# Substitutions in a minibinder against a DUF5370 family protein

The target is a DUF5370 family protein from Bacillaceae.

Target sequence: MGAIEQGGYRFEPEYSVLLQKGGLHVYKHGEFLEEIEFTFEGNSPNPEQLEQLVNSYLENHSHDDESFGQ

Starting binder: SSARERILRMLTDRLADIKEVKKKQPPEVIERLSDRIESIEDGLRDLIRIVRGVDEEKVSAATMRSLASDAAELRKKAFRLLNVIAAEAKALAQ

Co-folded model of the target and the binder:
Amino acid sequence: MGAIEQGGYRFEPEYSVLLQKGGLHVYKHGEFLEEIEFTFEGNSPNPEQLEQLVNSYLENHSHDDESFGQ
Amino acid sequence: SSARERILRMLTDRLADIKEVKKKQPPEVIERLSDRIESIEDGLRDLIRIVRGVDEEKVSAATMRSLASDAAELRKKAFRLLNVIAAEAKALAQ
């Protein structure tokens, strides 16, 4: 699974089958911001799981950054 | 948290992950991969030392981006190493 670019952010997933966990590295404008940790079952994280993590991140930051005072 | 703190956590978590795996996996697999494990552990320790020495009030944005990129690369290598260890341990068990 390569990088996911959405909402002005770039998400780079990496994971360990042995530890059944991984992380999404979050970048904006080429700057590393944070890692979103996750766990999974099986041989790899489900693509839908990763999509949900990305959507949840964007929703939280879109709400914080793009809130209208109206 | 600060960018410096986030990079440190990313690196120290990977070092802890490798230490835990070394304790739990078959010694034959760990010995066979020892040079690669040590190389990645040394890289993590070296970068941790560098990042801990960063003065966030004086460091350039370009330097911080370079350190973050180096940390991300080491993280990728660490997870890939752990996957190689898992594959070797699985093959041994068969």

All structures here are models of target and binder together, and every binding outcome is predicted from them rather than measured.

## Round 1: F79L and A86E

The binder's Phe79 lies against target Glu14, Tyr15, Ser16 and Gly22, and its Ala86 against Leu18. What do F79L and A86E do?

Prediction: Binding weakens, and the starting design remains the incumbent. The variant cannot be placed reliably, so contacts offer no explanation. Losing the broad ring or putting a charge beside a leucine could each be costly.

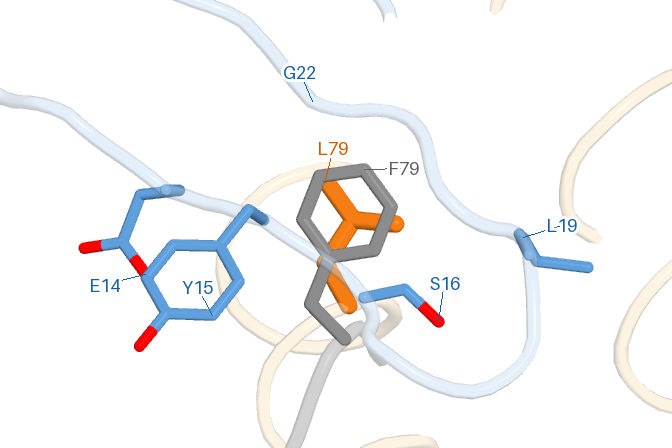
F79L with target Glu14, Tyr15, Ser16, Leu19 and Gly22; the old side chain is gray, the new one orange and target residues blue. Only one of the repeated predictions is pictured each time, with dashes for its possible hydrogen bonds; some don't hold up in repeat predictions, and the text doesn't count them.

## Round 2: M10Q and D13E

Binder Met10 touches target Phe32, while Asp13 sits near the like-charged Glu37. What follows from M10Q and D13E?

Prediction: Affinity rises sharply, and both substitutions are carried forward. Glu13 forms a salt bridge with target Lys21, though it stays near Glu37, and Gln10 grazes Glu35 and Glu37. Binder Glu73 and Lys76 gain hydrogen bonds to target Tyr27. Glutamate's longer reach may help, but the paired changes share the credit.

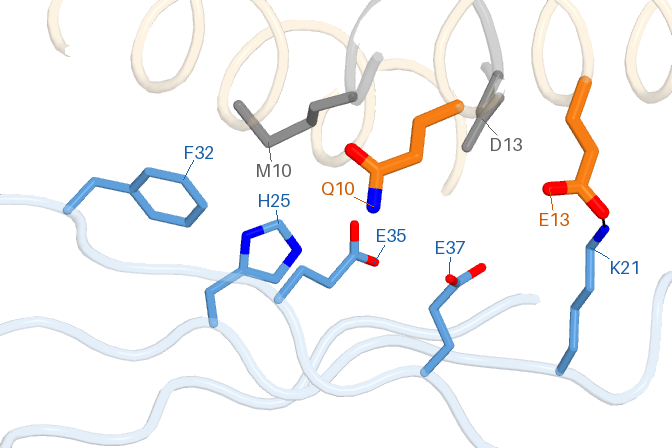
D13E and M10Q with target Lys21, His25, Phe32, Glu35 and Glu37.

## Round 3: E13R and L82V

Binder Glu13 now pairs with target Lys21, and Leu82 rests against Ser16 and Leu19. How do E13R and L82V fare?

Prediction: The pair is predicted to weaken binding greatly. Arg13 only brushes Lys21, and Val82 contacts Leu18 and Leu19. Turning a salt bridge into a meeting of positive charges is a likely cause, though valine also suits helices less well than leucine.

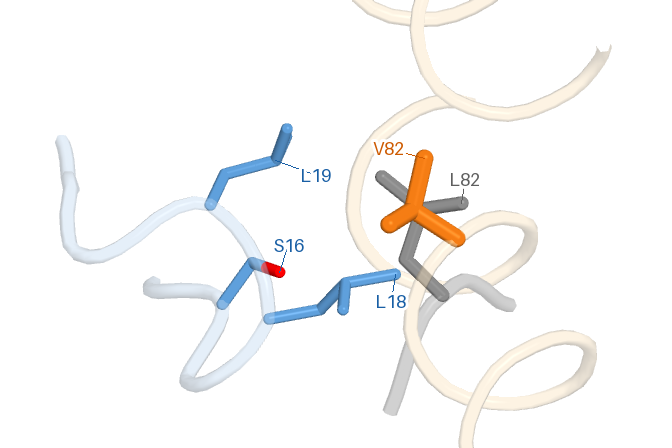
L82V with target Ser16, Leu18 and Leu19.

## Round 4: R14M and S69A

Binder Arg14 has no lasting contact with the target, and Ser69 touches target Phe32. What comes of R14M and S69A?

Prediction: Affinity rises, making this the incumbent. Met14 also stays clear of the target, and Ala69 keeps the Phe32 contact. Elsewhere, binder Arg6 bonds to the backbone of target Glu35 and pairs with Glu37, to which Gln10 now hydrogen-bonds. Either substitution may help settle the helices into this arrangement.

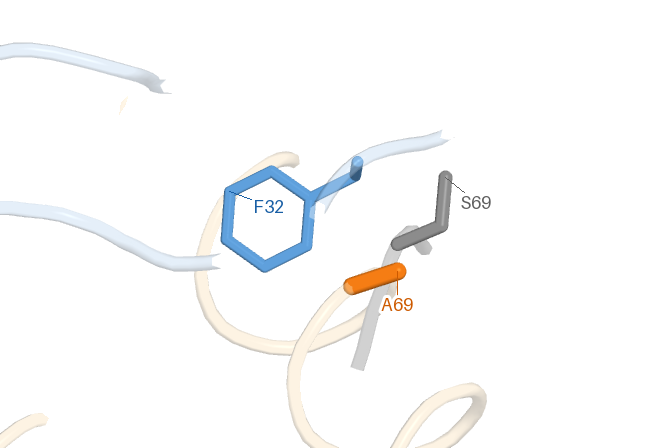
S69A with target Phe32.

## Round 5: R75Q

Binder Arg75 makes salt bridges with target Glu35 and Glu37. What is the effect of R75Q?

Prediction: Binding weakens. Gln75 hydrogen-bonds to target His25 and Glu35, but binder Arg6 and Gln10 lose their bonds to the acidic patch. A positive charge here probably supports the surrounding network in a way that a neutral amide cannot.

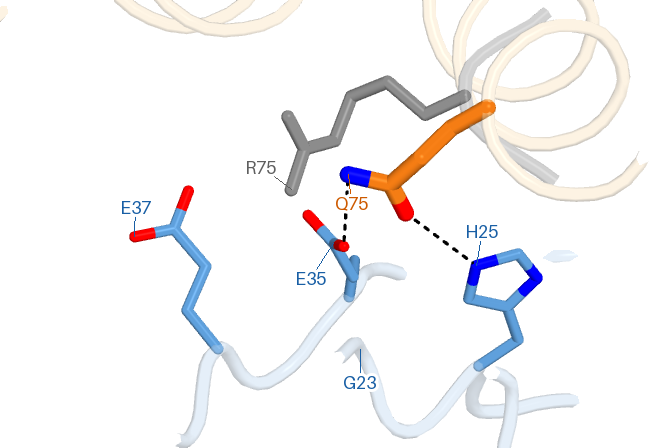
R75Q with target Gly23, His25, Glu35 and Glu37.

## Round 6: A69R and I85L

Binder Ala69 meets target Phe32, and Ile85 meets Leu18. Where do A69R and I85L lead?

Prediction: Affinity is essentially unchanged, and the incumbent stays. Arg69 still lies against Phe32, while Leu85 only skims Leu18. Both positions seem tolerant, unless their effects cancel.

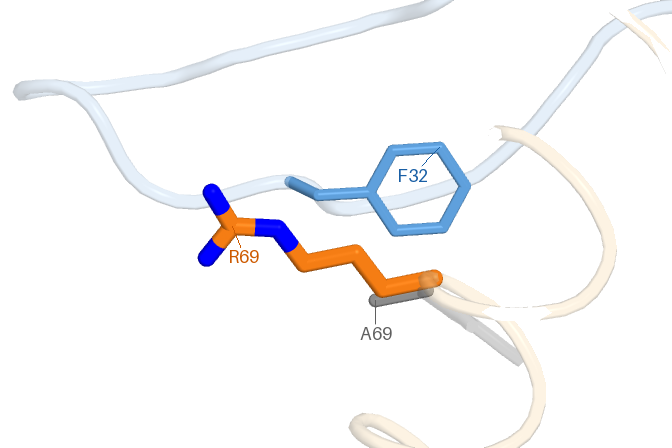
A69R with target Phe32.

## Round 7: E13R and A69N

With binder Glu13 bridging to target Lys21 and Ala69 touching Phe32, what happens under E13R and A69N?

Prediction: Affinity falls steeply. Asn69 keeps the Phe32 contact, but Arg13 finds no stable partner, and binder Arg6 and Arg9 lose their salt bridges to target Glu37. The charge reversal, shared with round 3, is the stronger suspect.

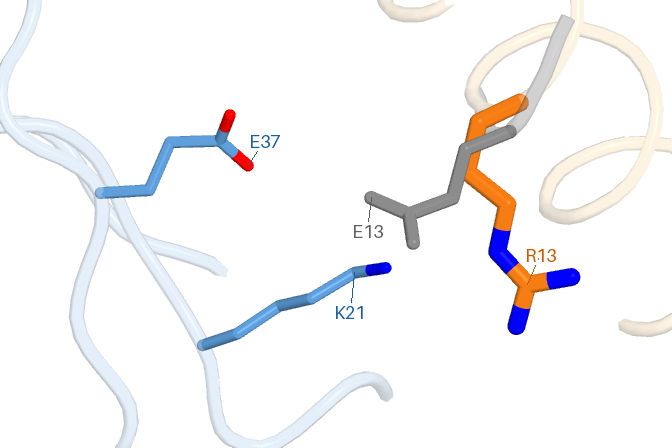
E13R with target Lys21 and Glu37.

## Round 8: Q10E and Q25L

Binder Gln10 hydrogen-bonds to target Glu37, and Gln25, in a loop, leans on Leu18. What do Q10E and Q25L bring?

Prediction: A large drop in affinity follows. Glu10 sits close to target Glu35 and Glu37, and Leu25 hardly reaches Leu18. The salt bridges of binder Arg6 and Glu13 disappear. Repulsion at the acidic patch plausibly accounts for much of the loss.

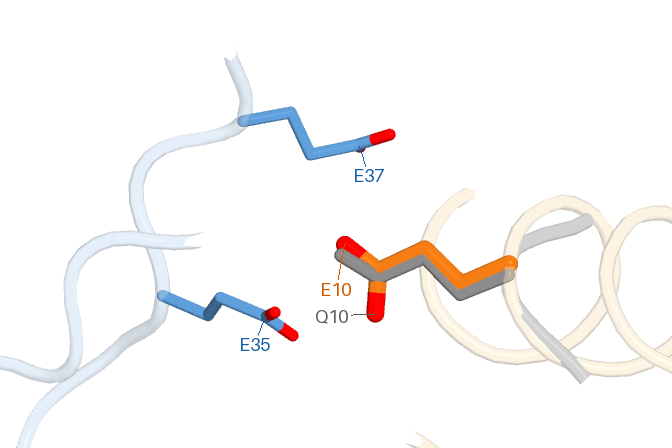
Q10E with target Glu35 and Glu37.

## Round 9: A69G

The methyl group of binder Ala69 rests against target Phe32. How does A69G compare?

Prediction: Binding holds about level, and Ala69 is kept. Gly69 makes only a faint contact with Phe32, which suggests that this bit of packing contributes little.

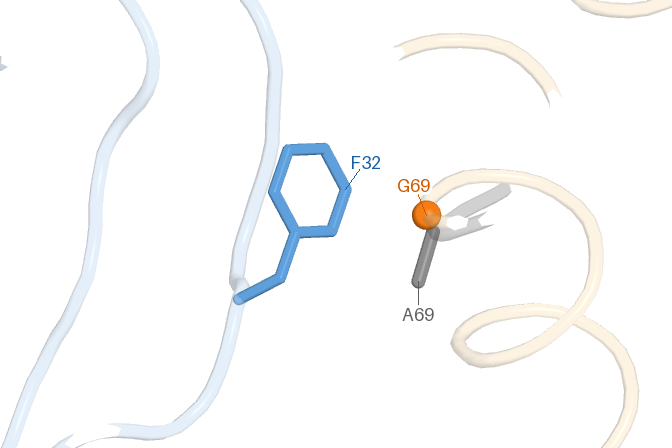
A69G with target Phe32.

## Round 10: E13P and L82W

Binder Glu13 pairs with target Lys21, while Leu82 contacts Ser16 and Leu19. What results from E13P and L82W?

Prediction: Affinity falls. Trp82 spreads across Ser16, Leu18 and Leu19, but Pro13 makes no lasting contact, and binder Arg6 and Arg9 let go of target Glu37. Proline removes the charge and probably distorts the first helix, which could mask any benefit from tryptophan.

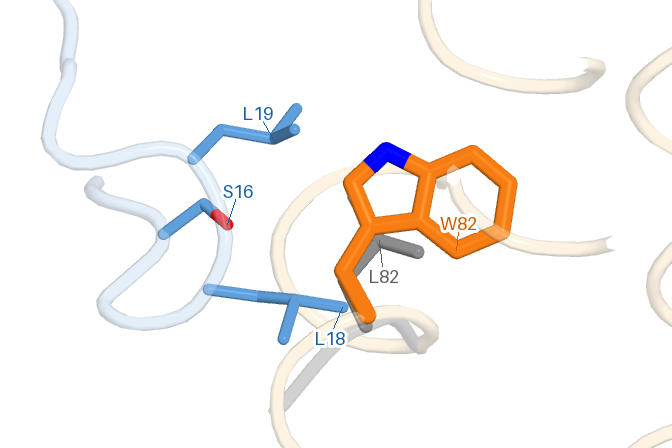
L82W with target Ser16, Leu18 and Leu19.

## Round 11: F79W

In the incumbent, binder Phe79 covers target Glu14, Tyr15, Ser16, Leu19 and Gly22. What does F79W change?

Prediction: The substitution is predicted to weaken binding. Trp79 reaches Gly23 but leaves Leu19, and binder Arg6 and Glu13 lose their salt bridges. The site seems to fit phenylalanine closely, so a larger ring may nudge the first helix out of position.

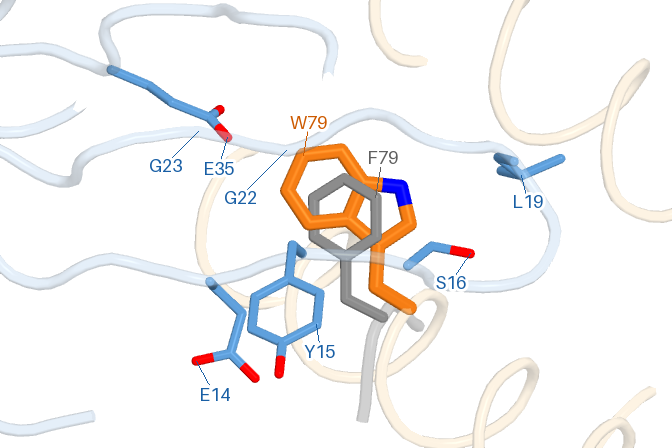
F79W with target Glu14, Tyr15, Ser16, Leu19, Gly22, Gly23 and Glu35.

## Round 12: R9M and F79A

Binder Arg9 forms a salt bridge with target Glu37, and Phe79 spans the surface around Ser16 and Gly22. What about R9M and F79A?

Prediction: Binding weakens greatly. Met9 has no stable contact, and Ala79 just grazes target Glu14 and Tyr15. A charge pair and most of the ring's packing vanish together, and both losses may count.

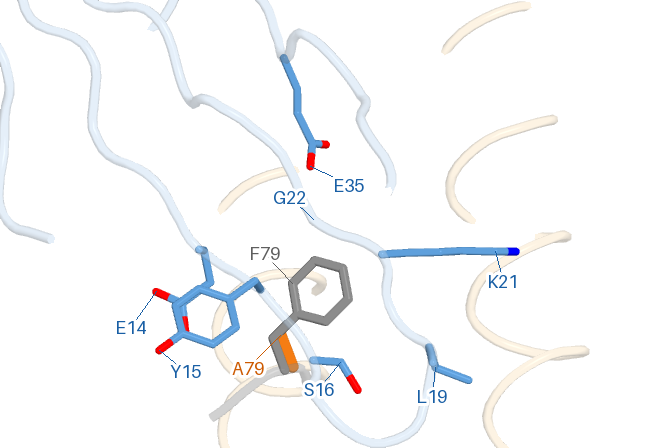
F79A with target Glu14, Tyr15, Ser16, Leu19, Lys21, Gly22 and Glu35.

## Round 13: I37L

Binder Ile37, in the second helix, has no steady contact with the target. What does I37L do?

Prediction: Affinity rises, and Leu37 joins the incumbent. It too stays off the target, while binder Lys76 loses its salt bridge to target Glu12 and Leu82 leaves Ser16. These contacts do not explain the gain; leucine may improve the binder's helix or internal packing.

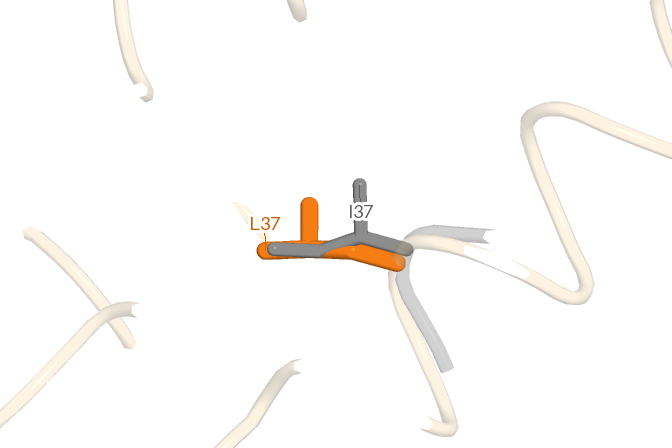
I37L, with no target residue near enough to be drawn.

## Round 14: K76R

Binder Lys76 lies alongside target Glu14. How does K76R turn out?

Prediction: There is no clear change in affinity, so Lys76 stays. Arg76 forms salt bridges with target Glu12 and Glu14 and hydrogen bonds with His25 and Tyr27. The cost of shedding water and fixing a flexible side chain may offset these bonds.

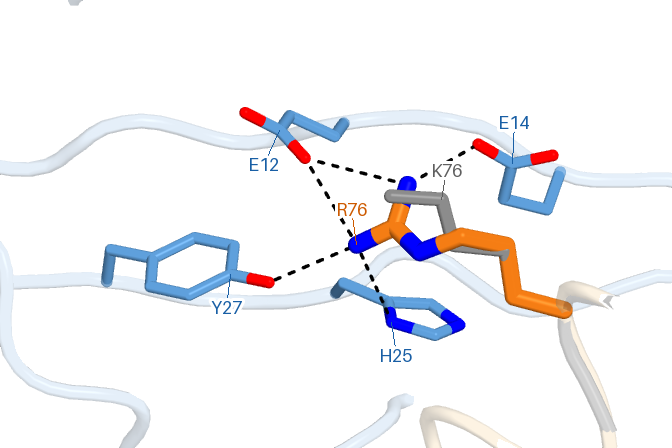
K76R with target Glu12, Glu14, His25 and Tyr27.

## Round 15: R9Q and R75E

Binder Arg9 pairs with target Glu37, and Arg75 with Glu35 and Glu37. What follows R9Q and R75E?

Prediction: Affinity falls. Gln9 loses touch with the target, while Glu75 hydrogen-bonds to His25 but sits near the like-charged Glu35. As in round 5, the acidic patch appears to favor positive partners.

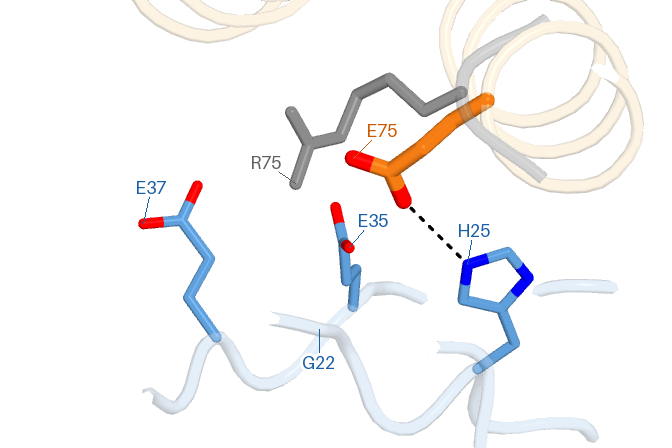
R75E with target Gly22, His25, Glu35 and Glu37.

## Round 16: D17N and I85K

Binder Asp17 touches target Leu19 and pairs with Lys21, while Ile85 now only brushes Leu18. What do D17N and I85K yield?

Prediction: Together they weaken binding. Asn17 keeps Leu19 but holds Lys21 by a neutral hydrogen bond, and Lys85 makes no lasting contact. Binder Glu13 also loses its bridge to Lys21, so weaker attraction to that lysine is a plausible cause.

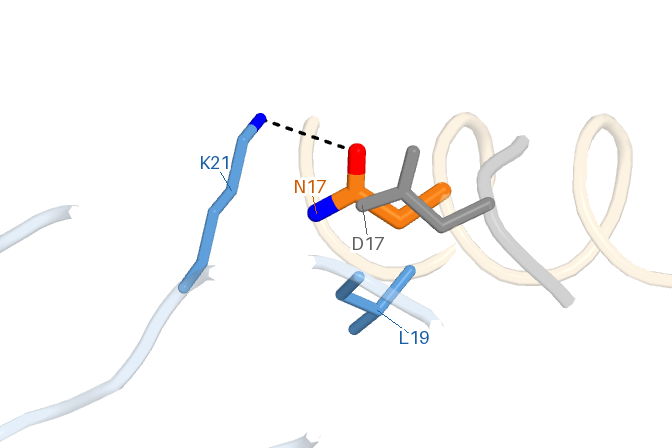
D17N with target Leu19 and Lys21.

## Round 17: Q10M

Binder Gln10 lies against target Glu37 and hydrogen-bonds to it. What happens when Q10M restores the starting residue?

Prediction: Affinity falls. Met10 finds no stable contact, not even its original one with target Phe32. This lone substitution suggests that the amide itself matters, since it can donate a hydrogen bond without adding negative charge.

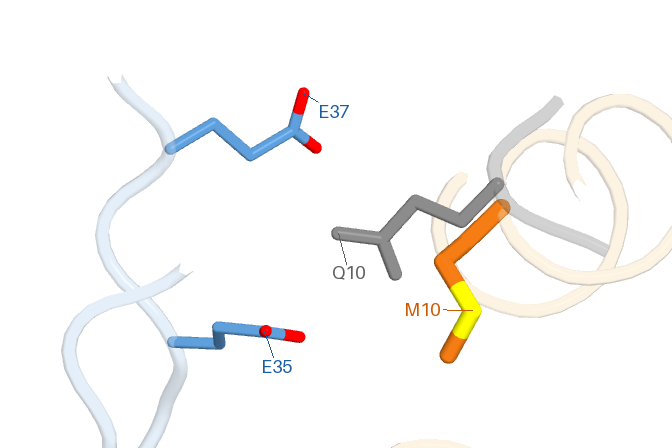
Q10M with target Glu35 and Glu37.

## Round 18: R6E and L82T

Binder Arg6 bonds to the backbone of target Glu35 and pairs with Glu37, and Leu82 touches Leu19. How do R6E and L82T fare?

Prediction: Binding weakens sharply, and no dependable arrangement of the complex emerges. Repulsion from the acidic patch and lost hydrophobic packing are both possible, but there are no contacts to judge from.

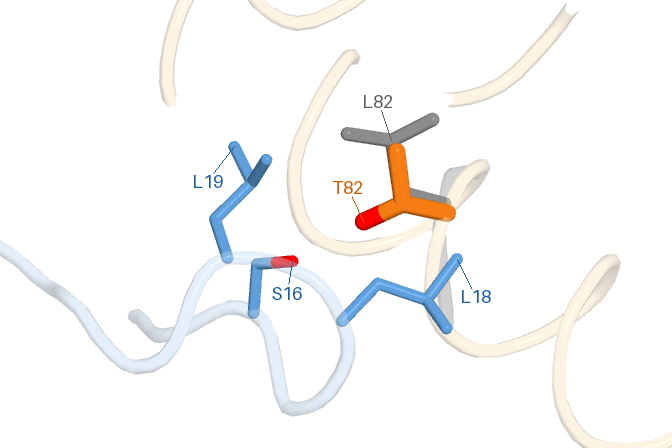
L82T, with the variant overlaid on the earlier design's pose, beside target Ser16, Leu18 and Leu19.

## Round 19: E13L and A69V

Binder Glu13 pairs with target Lys21 near Glu37, and Ala69 touches Phe32. What comes of E13L and A69V?

Prediction: Affinity drops a long way. Val69 retains Phe32, but Leu13 has no lasting contact, and binder Arg75 loses its bridge to target Glu37. Position 69 has tolerated other changes, so losing Glu13 is the likelier cause.

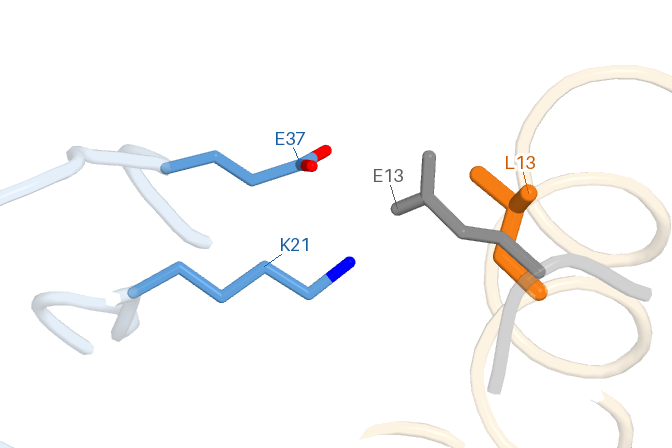
E13L with target Lys21 and Glu37.

## What the target wants from a binder

The best design is the incumbent from round 13, carrying M10Q, D13E, R14M, I37L and S69A. Its interface is modeled with confidence, and its predicted affinity is far above that of the start.

Final binder: SSARERILRQLTEMLADIKEVKKKQPPEVIERLSDRLESIEDGLRDLIRIVRGVDEEKVSAATMRSLAADAAELRKKAFRLLNVIAAEAKALAQ

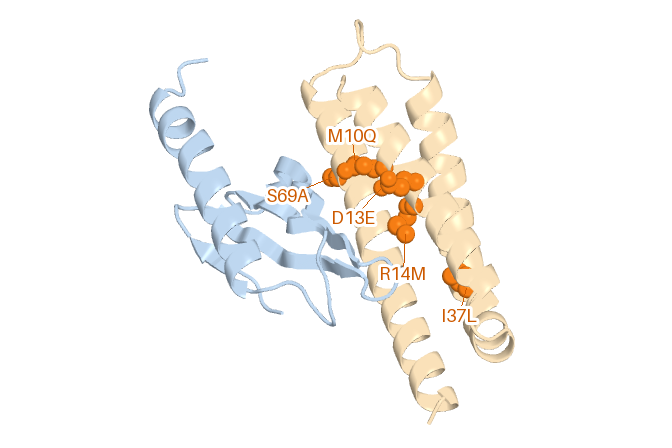
The final complex, with the target pale blue, the binder pale orange and side chains that differ from the start as orange spheres.

The predictions favor positive and hydrogen-bonding partners for target Glu35 and Glu37, supplied by binder Arg6, Arg9, Arg75 and the neutral Gln10. Target Lys21 appears to want acids, namely binder Glu13 and Asp17. Single substitutions support Arg75 and Gln10, while the evidence for the others comes from pairs.

On the target's strands around Ser16 and Gly22, the models prefer phenylalanine at binder position 79 to larger or smaller residues. Binder Val21, Leu82 and Ala86 offer nonpolar surfaces to target Leu18 and Leu19. Binder Asn83 bonds to the backbone of target Tyr15 and Val17, and Arg65 and Arg80 pair with Glu31 and Glu14, although these three were never varied. Position 69 seems permissive, position 76 accepts lysine or arginine, and leucine is favored at 37, away from the interface.

The predictions argue against acids at binder positions 6, 10 and 75, against removing the negative charges facing target Lys21, and against assuming that extra contacts mean tighter binding.